Biochemist: The target is a FeoA family protein from Dethiosulfovibrio: MQNSRSMSICPSGTKGLVLVIDGGNCMRNRLADMGVFPGALVEVLRNEGGPVLLKVGSGRLALGRQMAERIMIA

The starting nanobody, numbered sequentially, is: QVQLVESGGGLVQAGGSLKVSCAASGRTVSSYTMAWFRQAPGKEREFVSGIQRDGTTYYADSVKGRFTISRDNTKNTVSLQMDSLKPEDTAVYYCAATTIRYLDDFDPRDFDYWGQGTQVTVSS

The predicted pose of the binder on its target:
Amino acid sequence: MQNSRSMSICPSGTKGLVLVIDGGNCMRNRLADMGVFPGALVEVLRNEGGPVLLKVGSGRLALGRQMAERIMIA
Amino acid sequence: QVQLVESGGGLVQAGGSLKVSCAASGRTVSSYTMAWFRQAPGKEREFVSGIQRDGTTYYADSVKGRFTISRDNTKNTVSLQMDSLKPEDTAVYYCAATTIRYLDDFDPRDFDYWGQGTQVTVSS
């Protein structure tokens, strides 16, 4: 069985695939432009109570808690 | 590596206006998300305003409607126009830059490059 969880609870060092983004088309399109879409590989670099810092490809994103909650990781 | 130098600070009376500028060298400002932070004596550094690589601007609630951030790629500068200034705006204003492609929450820990700051003092 494949495990999934919200990005907002993934500890630092987590590497996983984005399964689904629970948001409207505007949010999904914005995230996709930055490389965050179903099937994308992401790494959580920092998740210590503030914005979640993640690596996607060669770039980094800092997402607030509410946005990170909407991204499910395998 | 980018070097940042703030300028334009000074003393101004409440209700007045002031423009602070951040000159960048080494790299173009459009390669970074840029932000202004400020620090009053005895307080933590706080977010004031930011501009993403795509030009999207952000403002702290305390400055919305009074401050305007802008970027000039020709001069390689980022500026903050501050209108309707209040004594509580008194602080050292810092320009900062990050290679993070997108931020929807501006935390000082995510900024890699900082200027030395410019003092803004608003008298009553």

Structural biologist: All structures and binding outcomes here are predicted by computation, not measured.

Biochemist: Take R109S, in the binder's CDR3 loop. Arg109 sits near the like charge of target Arg46.

Structural biologist: The calculation disfavors it, and no reliable pose emerges. Removing an apparent repulsion might seem helpful, so the contacts don't explain this.

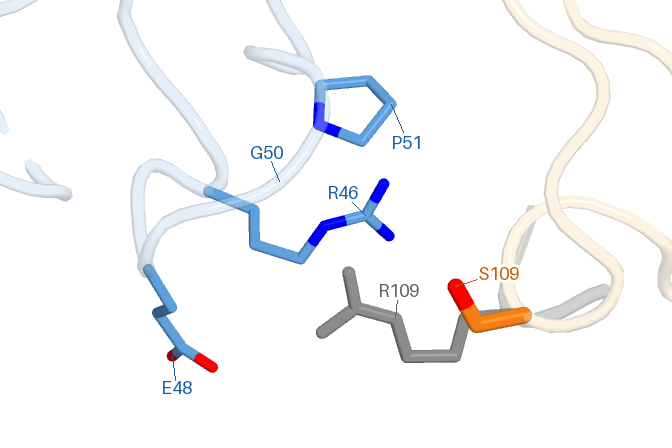
R109S beside target Arg46 and Glu48, with the old side chain gray, the new one orange and target residues blue. The close-ups each come from a single predicted structure, whose polar contacts are dashed; some don't hold up in repeat predictions, and the text doesn't count them.

Biochemist: What about Y102Q? Binder Tyr102 lies against target Met34 and Leu63, and shares a backbone hydrogen bond with Ala62.

Structural biologist: It is disfavored, with the binder's placement uncertain. A flexible, polar glutamine probably covers those greasy side chains less well than a ring.

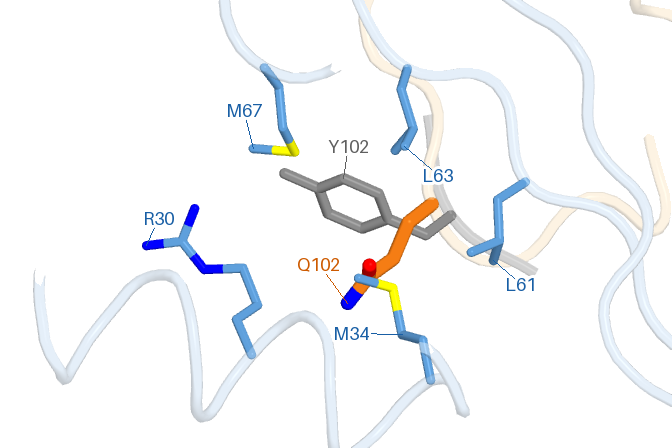
Y102Q with target Arg30, Met34 and Leu63.

Biochemist: D107E lengthens the binder aspartate that rests on target Pro51.

Structural biologist: That is disfavored too, and yields no dependable pose. The charge is unchanged, so the extra length may fit poorly.

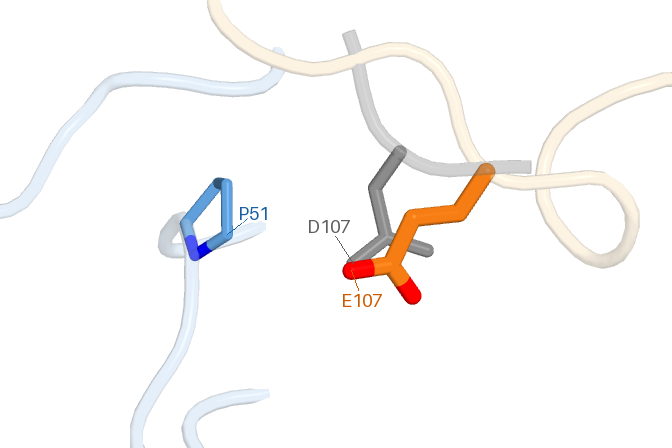
D107E with target Pro51.

Biochemist: And T98V/D110L? Binder Thr98 has no steady target contact, while Asp110 forms a salt bridge with target Arg46.

Structural biologist: The calculation disfavors the pair and cannot place it confidently. Leucine cannot form that salt bridge, a plausible cost, though the swaps aren't separated.

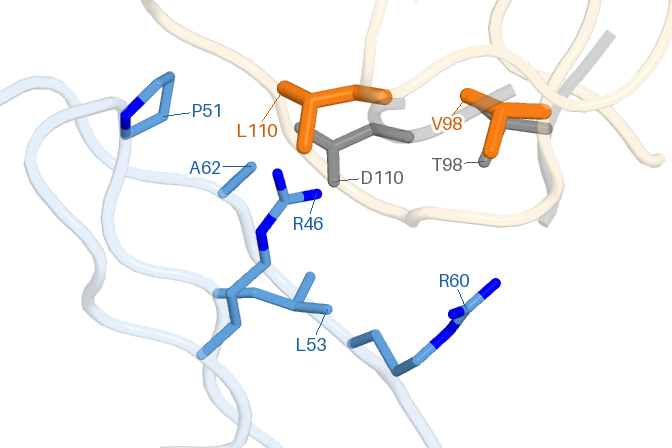
T98V/D110L with target Arg46, Leu53 and Arg60.

Biochemist: Y102V/D110G replaces both the ring against target Met34 and Leu63 and the acid paired with Arg46.

Structural biologist: This variant is disfavored, its pose unresolved. Losing either the ring or the charge could be responsible, and glycine may also loosen the loop.

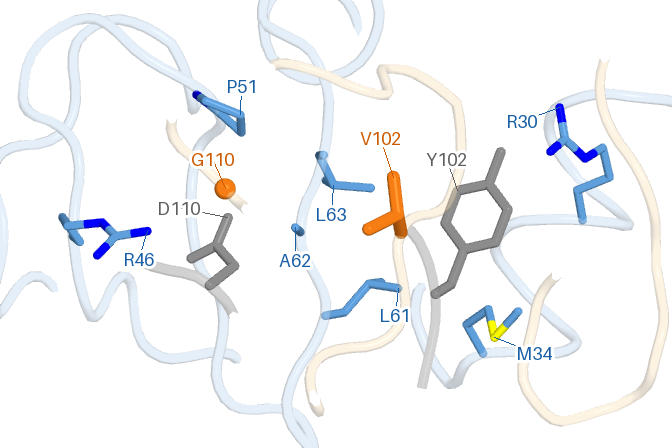
Y102V/D110G with target Met34, Arg46 and Leu63.

Biochemist: How about T99S/D104F? Binder Thr99 hydrogen-bonds to target Arg60. Asp104 bonds to the backbones of target Ala62 and Gly64 and touches Leu63 and Met67.

Structural biologist: It comes out disfavored, without a trustworthy pose. Serine keeps a hydroxyl, whereas phenylalanine puts bulk near the target's backbone. I suspect crowding, but either swap could matter.

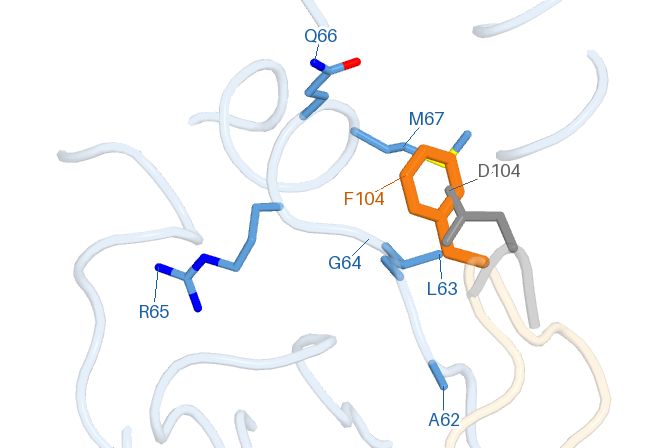
D104F with target Ala62, Gly64 and Met67.

Biochemist: R109N puts a neutral amide in place of the binder arginine near target Arg46.

Structural biologist: Like serine, asparagine is disfavored and leaves the pose in doubt. Arginine's reach or charge may be useful, perhaps because the acidic target Glu48 is also nearby.

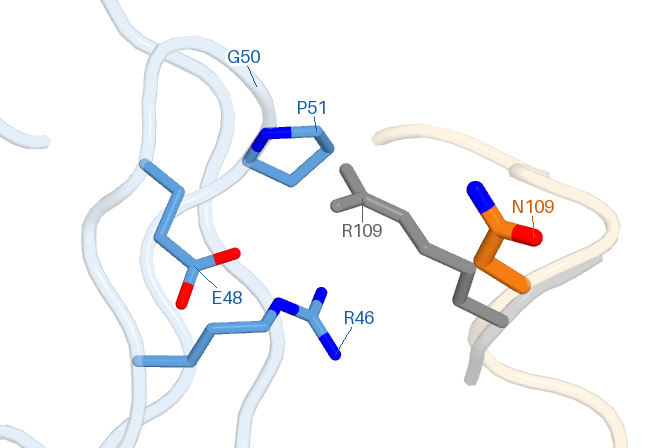
R109N with target Arg46 and Glu48.

Biochemist: I100V trims a binder side chain nestled against target Leu53, Arg60, Leu61 and Ala62.

Structural biologist: The calculation favors it, making it the running best. Val100 keeps those contacts except Leu53. A smaller branched side chain may sit more comfortably against this target strand, though the contacts show no obvious gain.

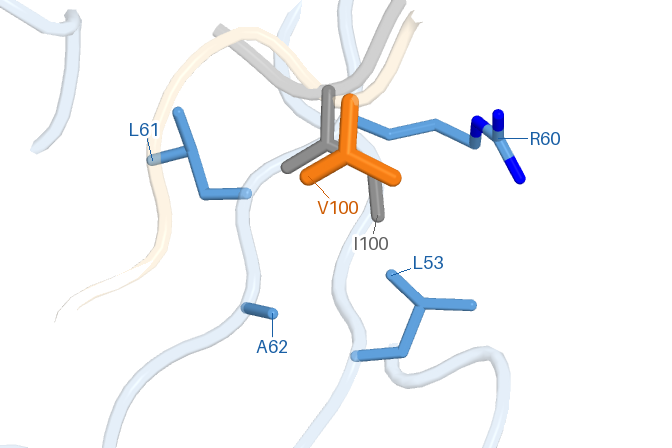
I100V with target Leu53, Arg60, Leu61 and Ala62.

Biochemist: On that background, Y102F removes the hydroxyl from the binder ring touching target Met34 and Leu63.

Structural biologist: The result is essentially unchanged, so Tyr102 stays. Phenylalanine keeps those contacts and the backbone bond to Ala62, and also touches target Arg30. The hydroxyl seems dispensable here.

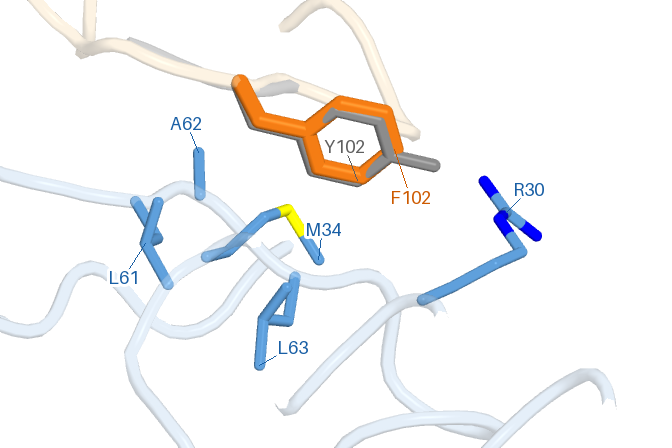
Y102F with target Arg30, Met34 and Leu63.

Biochemist: Y32F is in CDR1, where binder Tyr32 makes no lasting contact with the target.

Structural biologist: The calculation is indifferent, and the swap isn't kept. Phe32 also stays clear of the target, which probably explains it. Binder Tyr102 gains a hydrogen bond to target Arg30, without evident benefit.

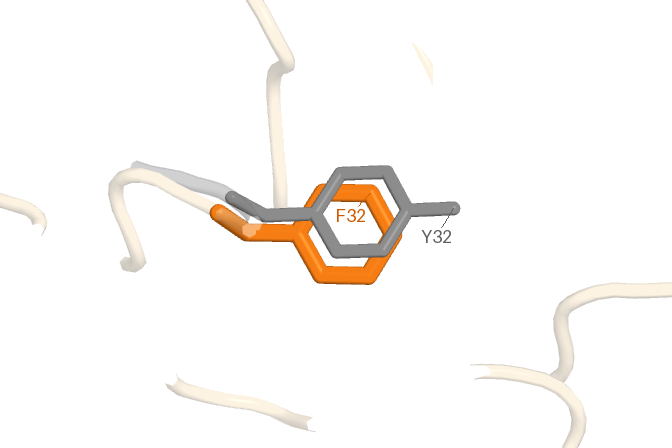
The Y32F site on the binder.

Biochemist: What of D104G/D105P? Binder Asp104 bonds to the backbones of target Ala62 and Gly64 and leans on Leu63. Asp105 rests on target Pro51.

Structural biologist: The pair is strongly favored and joins Val100 in the running best. Gly104 only grazes Ala62 and Gly64, while Pro105 sits on Pro51. Binder Arg101 takes over Tyr102's backbone bond to Ala62 and its packing on Met34, and Tyr102 now lies against Ala62. Glycine permits unusual backbone angles and proline restricts them, so together they may reshape the loop to fit. Neither can be credited alone.

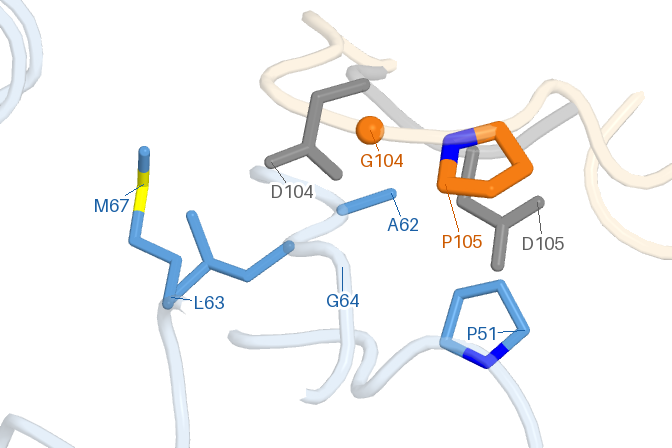
D104G/D105P with target Pro51, Ala62 and Gly64.

Biochemist: G104Y then puts a ring where binder Gly104 just brushes target Ala62 and Gly64.

Structural biologist: It is heavily disfavored, and no convincing pose remains. The loop probably needs glycine's flexibility or small size here, which would also fit the earlier variant containing Phe104.

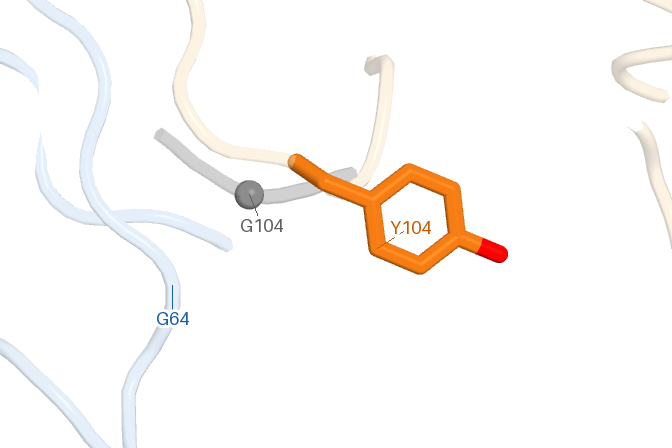
G104Y with target Gly64.

Biochemist: P105I replaces the binder proline that lies on target Pro51.

Structural biologist: The calculation strongly disfavors it. Ile105 hardly reaches Pro51, which binder Asp107 now touches, and binder Leu103 loses contact with target Arg30. Being hydrophobic seems insufficient: proline likely holds the loop's shape as well.

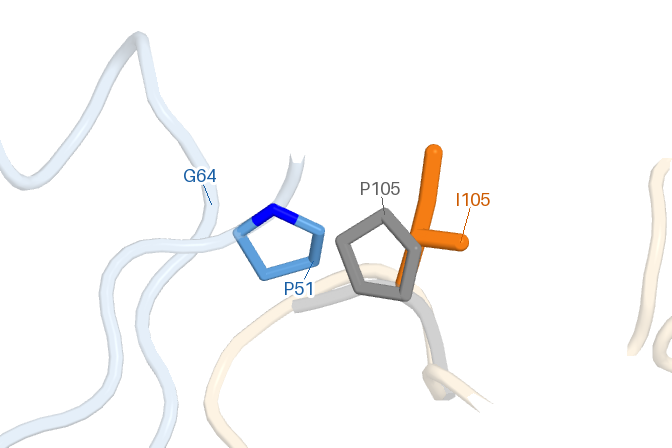
P105I with target Pro51 and Gly64.

Biochemist: What does Y102F do now that binder Tyr102 lies against target Ala62?

Structural biologist: Here it is favored, and enters the running best. Phe102 keeps that contact, while binder Asp107 trades a salt bridge with target Arg46 for packing on Pro51. The ring's new surroundings may suit a wholly nonpolar side chain. A swap that was neutral can evidently matter once its neighbors change.

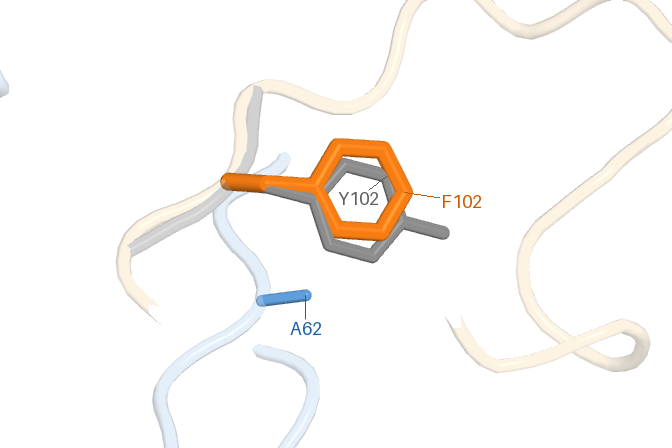
Y102F with target Ala62.

Biochemist: F102V puts a small branched side chain in place of that binder ring on target Ala62.

Structural biologist: It is disfavored by a wide margin. Val102 only skims target Pro51, Ala62 and Gly64, and the pose shifts. Binder Thr99 and Val100 lose their contacts with Arg60, Asp107 meets target Gln66, and Arg109 approaches the like-charged target Arg65. The ring's bulk probably keeps the loop seated.

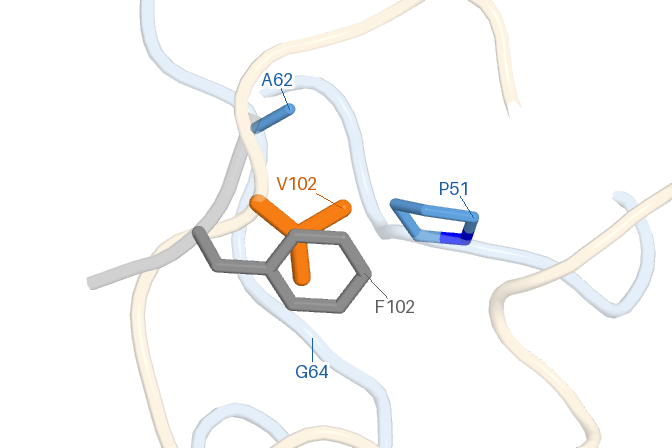
F102V with target Pro51, Ala62 and Gly64.

Biochemist: D110E lengthens the binder acid that pairs with target Arg46.

Structural biologist: The calculation comes down heavily against it. Glu110 retains the salt bridge and touches target Leu53, but binder Pro105 comes off Pro51 and Arg109 stops packing on Arg46. Accommodating the longer side chain may displace the loop, so charge alone seems not to be enough.

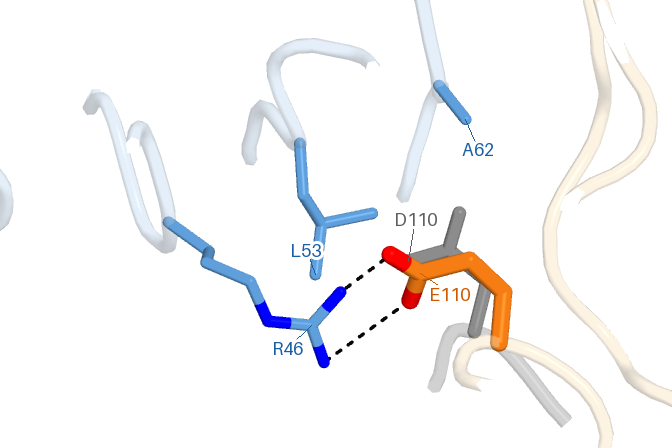
D110E with target Arg46 and Leu53.

Biochemist: And R101I? Binder Arg101 lies on target Met34 and makes backbone hydrogen bonds with Arg60 and Ala62.

Structural biologist: It is disfavored. Ile101 keeps the backbone bonds but packs on target Leu61 instead. Binder Leu103 loses its packing on Leu31 and Met34 and its backbone bond to Gly64. Branching close to the backbone may nudge that neighbor out of place.

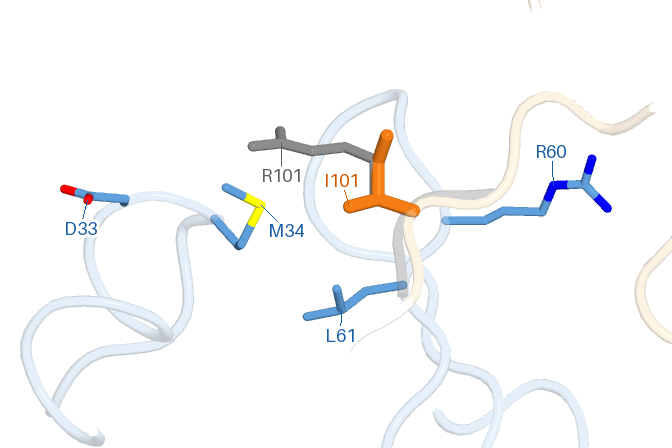
R101I with target Met34, Arg60 and Leu61.

Biochemist: Which design is best overall?

Structural biologist: The one carrying I100V/Y102F/D104G/D105P, strongly favored over the start and with a confidently predicted interface: QVQLVESGGGLVQAGGSLKVSCAASGRTVSSYTMAWFRQAPGKEREFVSGIQRDGTTYYADSVKGRFTISRDNTKNTVSLQMDSLKPEDTAVYYCAATTVRFLGPFDPRDFDYWGQGTQVTVSS

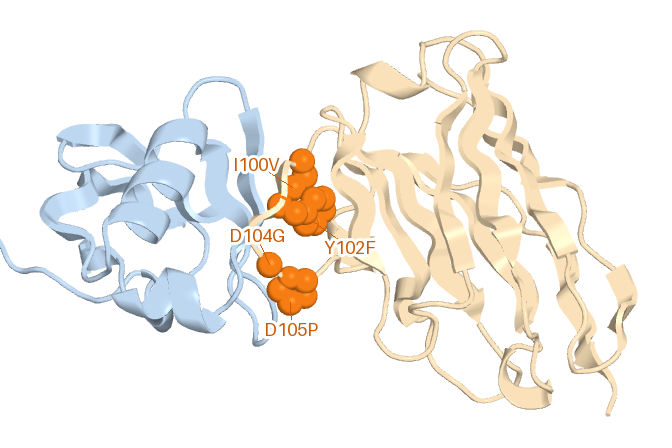
The final complex, with the target pale blue, the binder pale orange and the changed side chains as orange spheres.

Biochemist: So what does this target want from a binder?

Structural biologist: The predictions favor a CDR3 that runs alongside the target's strand, with the backbones of binder Arg101 and Leu103 bonding to target Arg60, Ala62 and Gly64. Leu103, never swapped, fills a largely hydrophobic patch formed by target Arg30, Leu31, Met34, Leu61, Leu63 and Met67. Around it, the binder does best with compact valine at 100, touching target Leu53 again in the final model, long arginine at 101 over Met34, and phenylalanine at 102 on Ala62. Glycine at 104 and proline at 105 appear to shape the loop against target Pro51.

On the polar side, binder Asp110 pairs with target Arg46, Asp112 and Thr99 engage target Arg60, and Arg109 forms a salt bridge with target Glu48 despite its proximity to Arg46. The predictions argue against losing the ring at 102, adding bulk at 104, putting isoleucine at 101 or 105, lengthening the acids at 107 and 110, and replacing Arg109 with a short neutral side chain.